The target is a DUF302 domain-containing protein from Azonexaceae.

Target sequence: MVEAGDFRSTHEALVEAVEAEGLIVGAVIPFGRMLDRTAGALEAEMNPLVEAEIVQFCSAGLAWQMVVEDPGQIAFCPLSVAIYVTAAEPGRVTMVYRSTGGATPARIKAEALLFRLVERAAELARLRW

Starting binder sequence: SEAARKAAEDAKLAAEFREIMEAGIQFFRQKGKDLSKEELAGKRAFFNRIKKQFDASSPAVQQQAQGLFDELDKILKELEAQ

Predicted structure:
Amino acid sequence: MVEAGDFRSTHEALVEAVEAEGLIVGAVIPFGRMLDRTAGALEAEMNPLVEAEIVQFCSAGLAWQMVVEDPGQIAFCPLSVAIYVTAAEPGRVTMVYRSTGGATPARIKAEALLFRLVERAAELARLRW
Amino acid sequence: SEAARKAAEDAKLAAEFREIMEAGIQFFRQKGKDLSKEELAGKRAFFNRIKKQFDASSPAVQQQAQGLFDELDKILKELEAQ
């Protein structure tokens, strides 16, 4: 109903959602800062991402199933969700992930997990400043 | 009834707006002075996004929470002036 809140609160909610699934956050990539650090060297005009992080996590069971089905499915590992705010819409926090699709049972399970995490994180972040 | 369903939906939405604004007021009273200017700008942007949704809601919803939006806007203006 009311759209999700602050970037920091959304990050915290996503980590909580990952941990509630029994998973551990493996890395948080500070993507916005990484782009900012290269802006001068690349003479970039403006980083369109005001805030951006990529949250990576693993499910050992899904990883095993992915690779057993097809070794090339290692490309989906680790799973991740990106959180960002753009300069064009500074009040909107967006979560996005690389879809694993539905071609195999493991891809279907991974897609469902990613969707569930984003939905739970949005719910947890709803009233947080 | 349809009218009763609409009134219940409006009351629920108004309660959500009130809860968000009350949480914001409490947050800024406790931690507002500790925010950097960048952090405060992010919070203002978040407030503005919620305000846009609120302004698009029905008059019945707006009547139930307008005072809290005004209070939080005042708090933000005071912090922004520092």

All structures and binding outcomes here are computed predictions, and none has been checked by experiment.

## Variant 1

The binder takes three replacements: L to R at position 13, E to M at position 19 and K to H at position 43. The variant is predicted to bind more weakly than the starting sequence, which remains the parent. No reliable pose emerges. L13 and E19 only graze the target, whereas K43 forms a salt bridge with target D6 and a hydrogen bond to the backbone of target W129. Losing that lysine may matter, but its effect is not isolated.

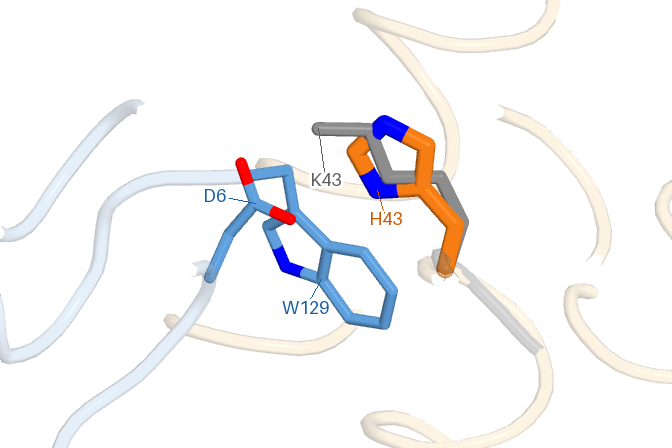
K to H at position 43 near target D6 and W129, overlaid on the parent's pose, with the old side chain gray, the new one orange and target residues blue. Only one of the repeated predictions is pictured each time, with dashes for its possible hydrogen bonds; the text goes by what most predictions agree on, which may be fewer bonds.

## Variant 2

Replacing F with K at position 46, in the second helix, is predicted to improve binding greatly. The phenylalanine rests against target A4, G5 and W129. The lysine still lies against W129, but also hydrogen-bonds to the target backbone at A4 and R128 and takes over the D6 salt bridge from binder K43. A flexible chain with a charged tip probably satisfies polar groups that a phenyl ring cannot. This becomes the parent sequence.

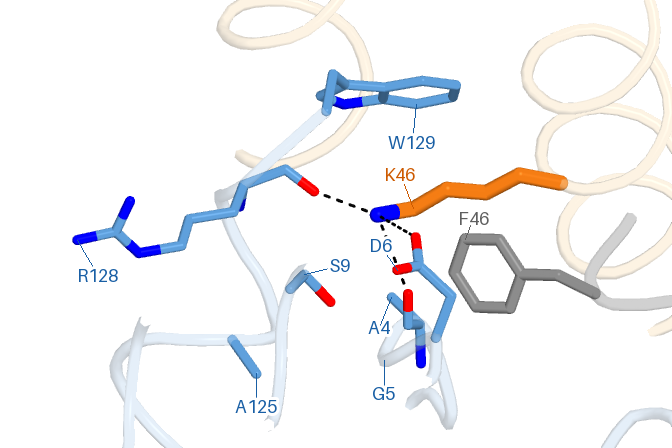
F to K at position 46, among target A4, G5, D6, R128 and W129.

## Variant 3

With Q to R at position 63, the variant ranks about level with the parent sequence. Neither side chain at this third-helix site makes lasting contact with the target, which likely explains the indifference. Q63 stays.

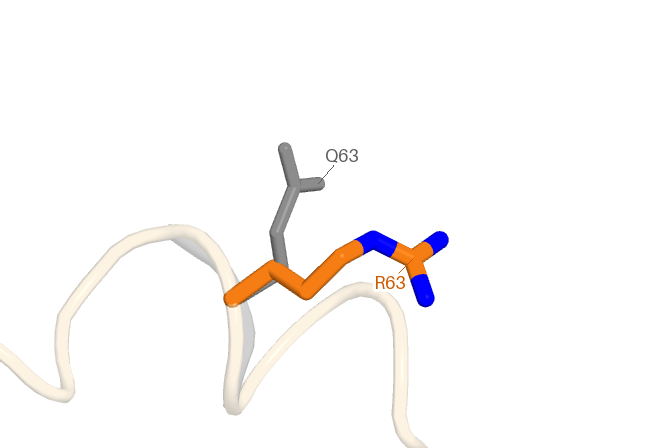
Q to R at position 63, with no target residue near enough to draw.

## Variant 4

G to A at position 24 leaves predicted binding essentially unchanged. The added methyl group sits against target W129, which the glycine only skims, but binder L72 loses its contact with that tryptophan. The gain and loss may cancel, and G24 is kept.

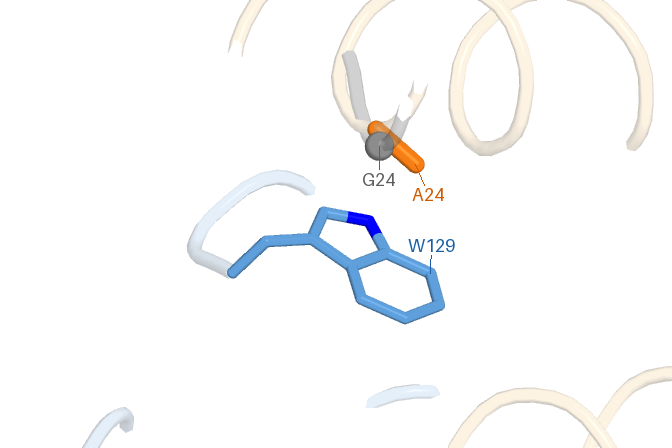
G to A at position 24, beside target W129.

## Variant 5

E to Y at position 16 ranks far lower than the parent sequence and is dropped. In the first helix, E16 touches target M1, V2 and R126, hydrogen-bonds to the V2 backbone and forms a salt bridge with R126. The tyrosine variant has no dependable pose, but a bulky, neutral ring seems a poor substitute for that carboxylate.

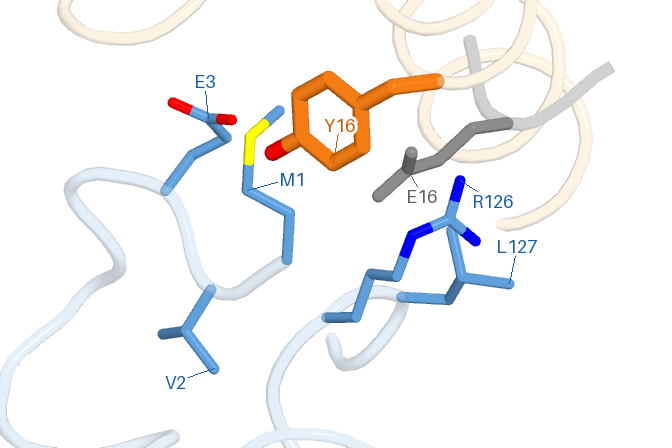
E to Y at position 16, near target M1, V2 and R126.

## Variant 6

E to K at position 16 is predicted to bind much more weakly, so E16 stays. The glutamate's contacts disappear, and a positive charge now sits close to target R126. Binder K46 also loses its bonds to target A4 and D6, suggesting that the disturbance spreads across the interface.

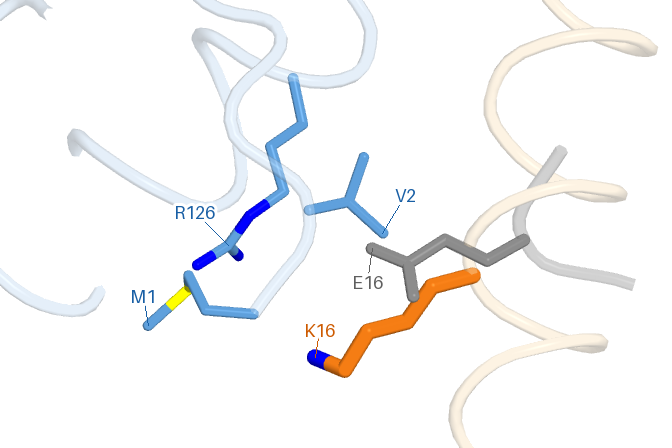
E to K at position 16, with target M1, V2 and R126.

## Variant 7

This variant combines F to L at position 28, K to T at position 46 and L to S at position 72. It ranks far lower and is set aside. All three original residues contact target W129, and all three replacements are smaller. Threonine is also uncharged and probably too short for the lysine's polar bonds. The complex cannot be modelled with confidence, and no single replacement can be blamed.

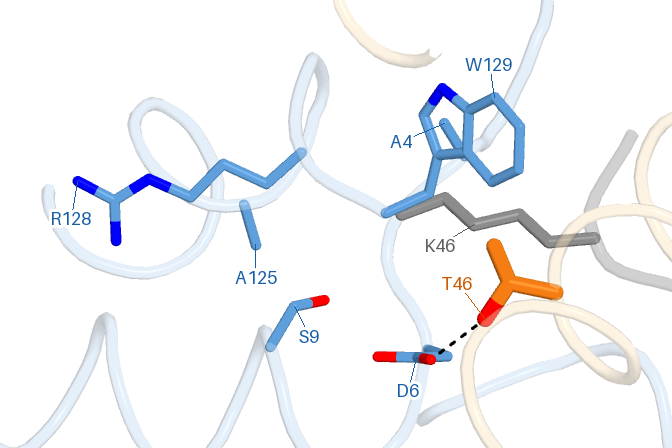
K to T at position 46, near target A4, D6, R128 and W129.

## Variant 8

Together, E to L at position 16, A to M at position 23 and F to Y at position 27 are predicted to impair binding. L16 lies against target V2 and R126 but can form neither the hydrogen bond nor the salt bridge. M23 remains marginal, and Y27 meets target W129 as the phenylalanine does. The lost polar bonds are the likeliest cause, and the parent sequence stands.

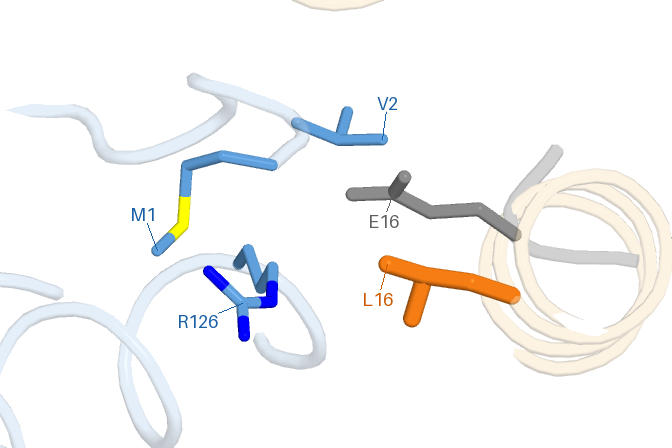
E to L at position 16, beside target M1, V2 and R126.

## Variant 9

The replacements are E to D at position 16, F to Y at position 17 and K to Q at position 46. The variant ranks lower and is not retained. The shorter D16 still pairs with target R126 but no longer reaches M1 or V2, while Y17 preserves its own V2 contact. Q46 keeps the backbone hydrogen bonds but lacks the charge for a salt bridge with target D6. Binder Q53 also lets go of target E3. Any of these losses could contribute.

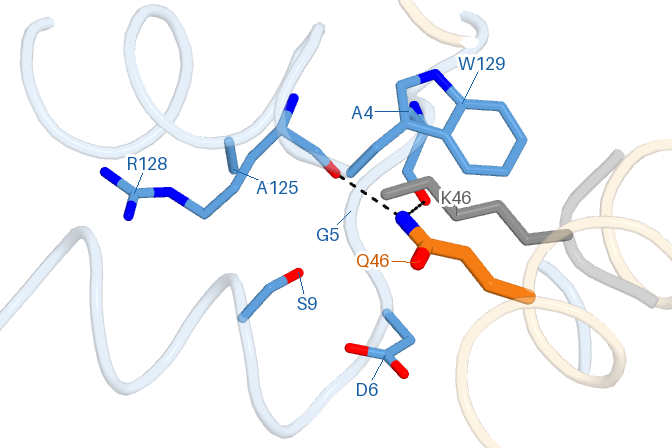
K to Q at position 46, among target A4, D6, R128 and W129.

## Variant 10

A to I at position 23, F to Q at position 28 and K to R at position 46 give a variant predicted to bind far more weakly. It is discarded, and has no trustworthy pose to explain the drop. Arginine keeps the charge but may be too bulky for the lysine's site. Alternatively, target W129 may miss the ring of F28 or be crowded by I23.

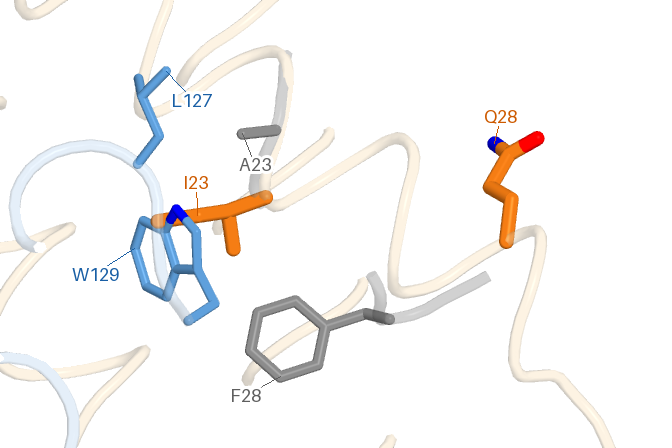
F to Q at position 28 and A to I at position 23, overlaid on the parent's pose near target L127 and W129.

## Variant 11

With L to R at position 13, F to M at position 17 and A to V at position 23, the binder ranks lower. R13 stays peripheral, M17 still meets target V2, and V23 gains firmer contact with target W129. Elsewhere, binder I20 loses target A4 and binder K46 loses its salt bridge with target D6, which may outweigh the gain. None of the replacements is kept.

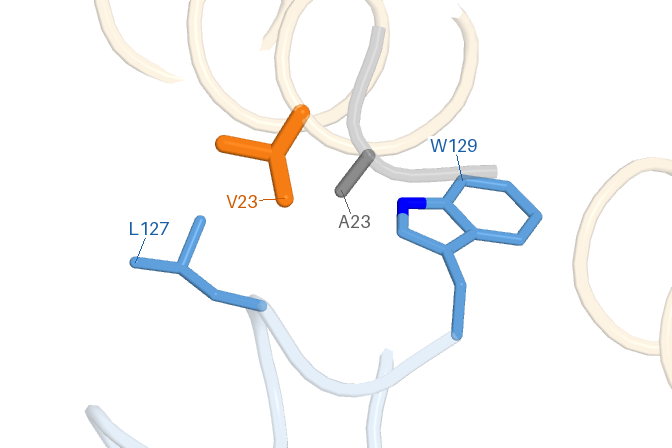
A to V at position 23, next to target L127 and W129.

## Variant 12

G to N at position 24 is predicted to impair binding severely, and the glycine stays. No convincing pose is found. Since alanine is tolerated here, the space beside target W129 probably admits a methyl group but not a larger, polar amide.

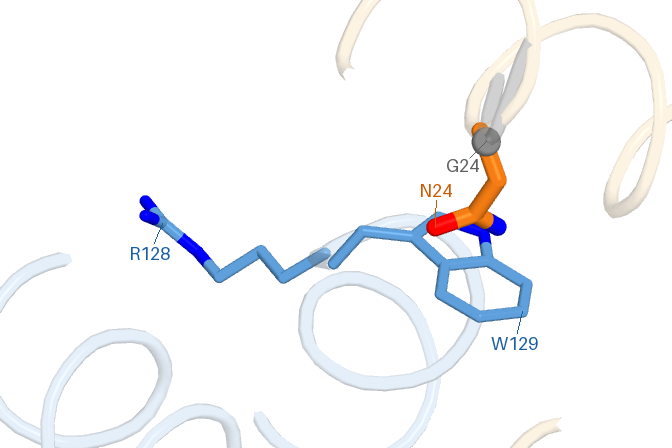
G to N at position 24, overlaid on the parent's pose near target R128 and W129.

## Variant 13

E to L at position 19, A to E at position 23 and L to F at position 72 together rank below the parent sequence and are dropped. L19 keeps the glutamate's contact with target L127 but gives up its salt bridge with target R126. E23 hardly engages the target, and F72 meets target W129 as the leucine does. The missing charge pair is a plausible cause, though it is not tested alone.

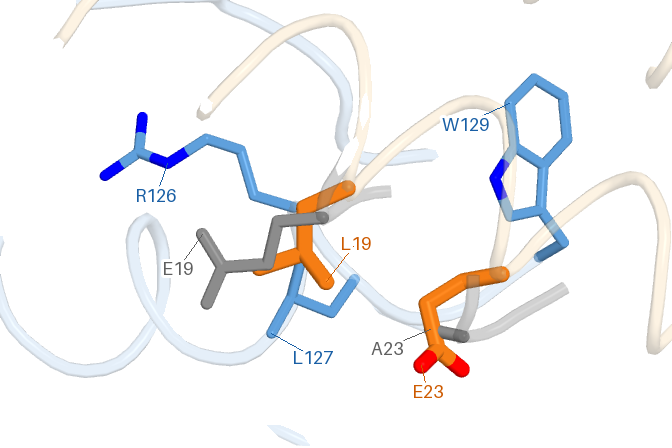
E to L at position 19 and A to E at position 23, with target R126, L127 and W129.

## Variant 14

G to E at position 42 is predicted to bind more tightly. The glycine has no stable target contact, while the glutamate reaches from the second helix to form a salt bridge with target R8. Binder E16 loses its salt bridge with target R126, so the new pairing apparently more than compensates. The variant becomes the parent sequence.

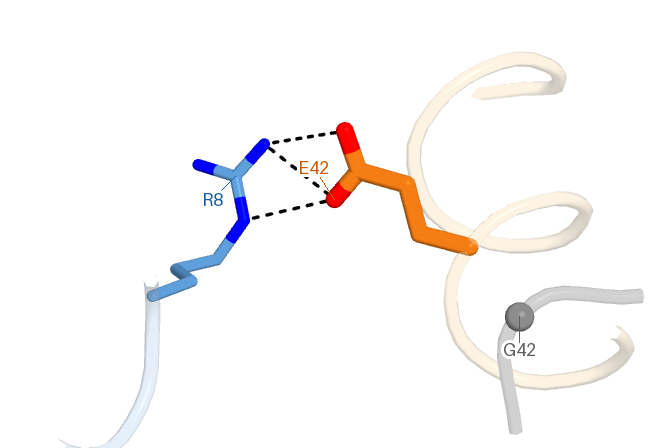
G to E at position 42, with target R8.

## Variant 15

Next come I to L at position 20, Q to T at position 26 and F to H at position 28. The variant ranks higher, and all three carry forward into the parent sequence. L20 keeps contact with target V2 and A4, and its backbone still hydrogen-bonds to target W129, but its side chain now meets L127 instead of W129. H28 maintains a ring against W129, and position 26 stays off the interface. Binder E39 also gains a salt bridge with target R8. That bridge or the repacking may help, but the credit cannot be divided.

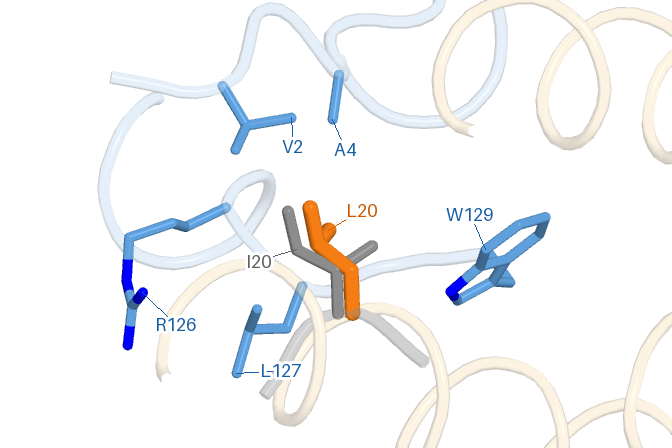
I to L at position 20, among target V2, A4, L127 and W129.

## Variant 16

F to K at position 27 makes little difference to predicted binding. The lysine lies against target W129, as the ring does, and adds a hydrogen bond to its backbone. Binder K43 also no longer sits near the like charge of target R8. The contacts do not explain why these changes bring no gain, and F27 is kept.

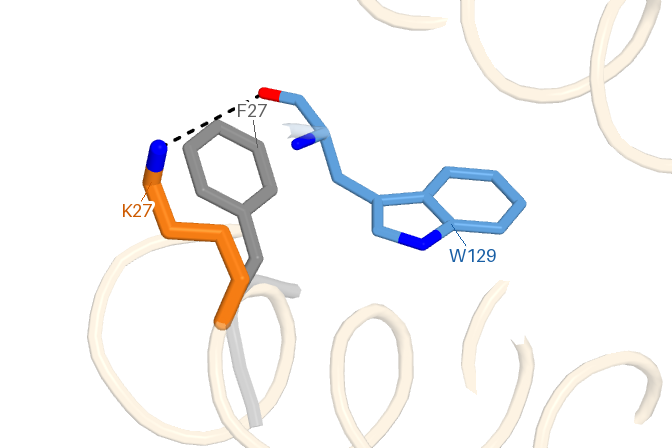
F to K at position 27, beside target W129.

## Variant 17

E to M at position 16 ranks far lower, leaving the parent sequence unchanged. The variant yields no credible pose. In this parent E16 already lacks the salt bridge with target R126, so its value probably lies in the hydrogen bond to the target's V2 backbone, which methionine cannot reproduce.

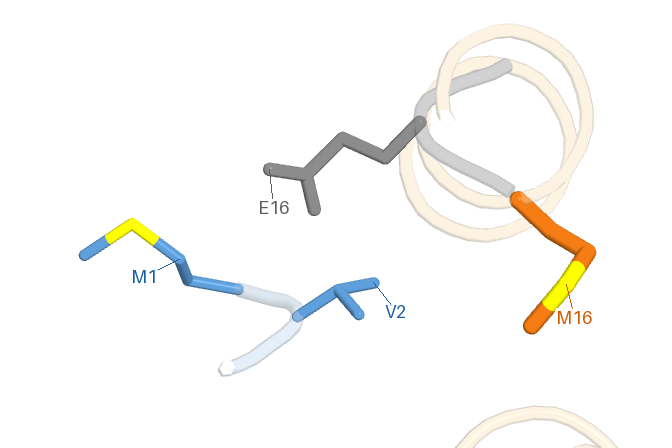
E to M at position 16, overlaid on the parent's pose near target M1 and V2.

## The resulting design

The best design overall is variant 15: SEAARKAAEDAKLAAEFRELMEAGITFHRQKGKDLSKEELAEKRAKFNRIKKQFDASSPAVQQQAQGLFDELDKILKELEAQ

It carries L20, T26, H28, E42 and K46, ranks far higher than the starting sequence and has a confidently predicted interface.

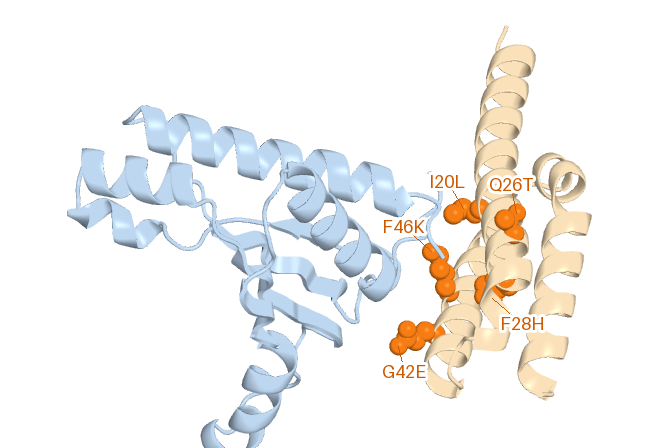
The whole final complex, with the target pale blue, the binder pale orange and side chains that differ from the start as orange spheres.

## What the predictions favor

The modelled binder grips both ends of the target chain, M1 to R8 and R126 to W129. The predictions favor lysine at binder position 46, where it reaches target D6 and the backbone of A4 and R128. They favor glutamate at 42, facing target R8, and at 16, bonding to the target's V2 backbone. Every variant that replaces E16 or K46 ranks lower. Glutamate at 19, paired with target R126, also looks useful, on less direct evidence.

Around these polar anchors, binder F17 and L20 give nonpolar cover to target V2, while M21, F27, H28, I50 and L72 surround target W129. Position 27 also accepts lysine, and a ring at 28 may be preferable, although that position only changes alongside others. The predictions argue against tyrosine, lysine or methionine at 16, against removing the charge partners of target D6 and R126, and against putting asparagine at 24, where only glycine and alanine are seen to fit.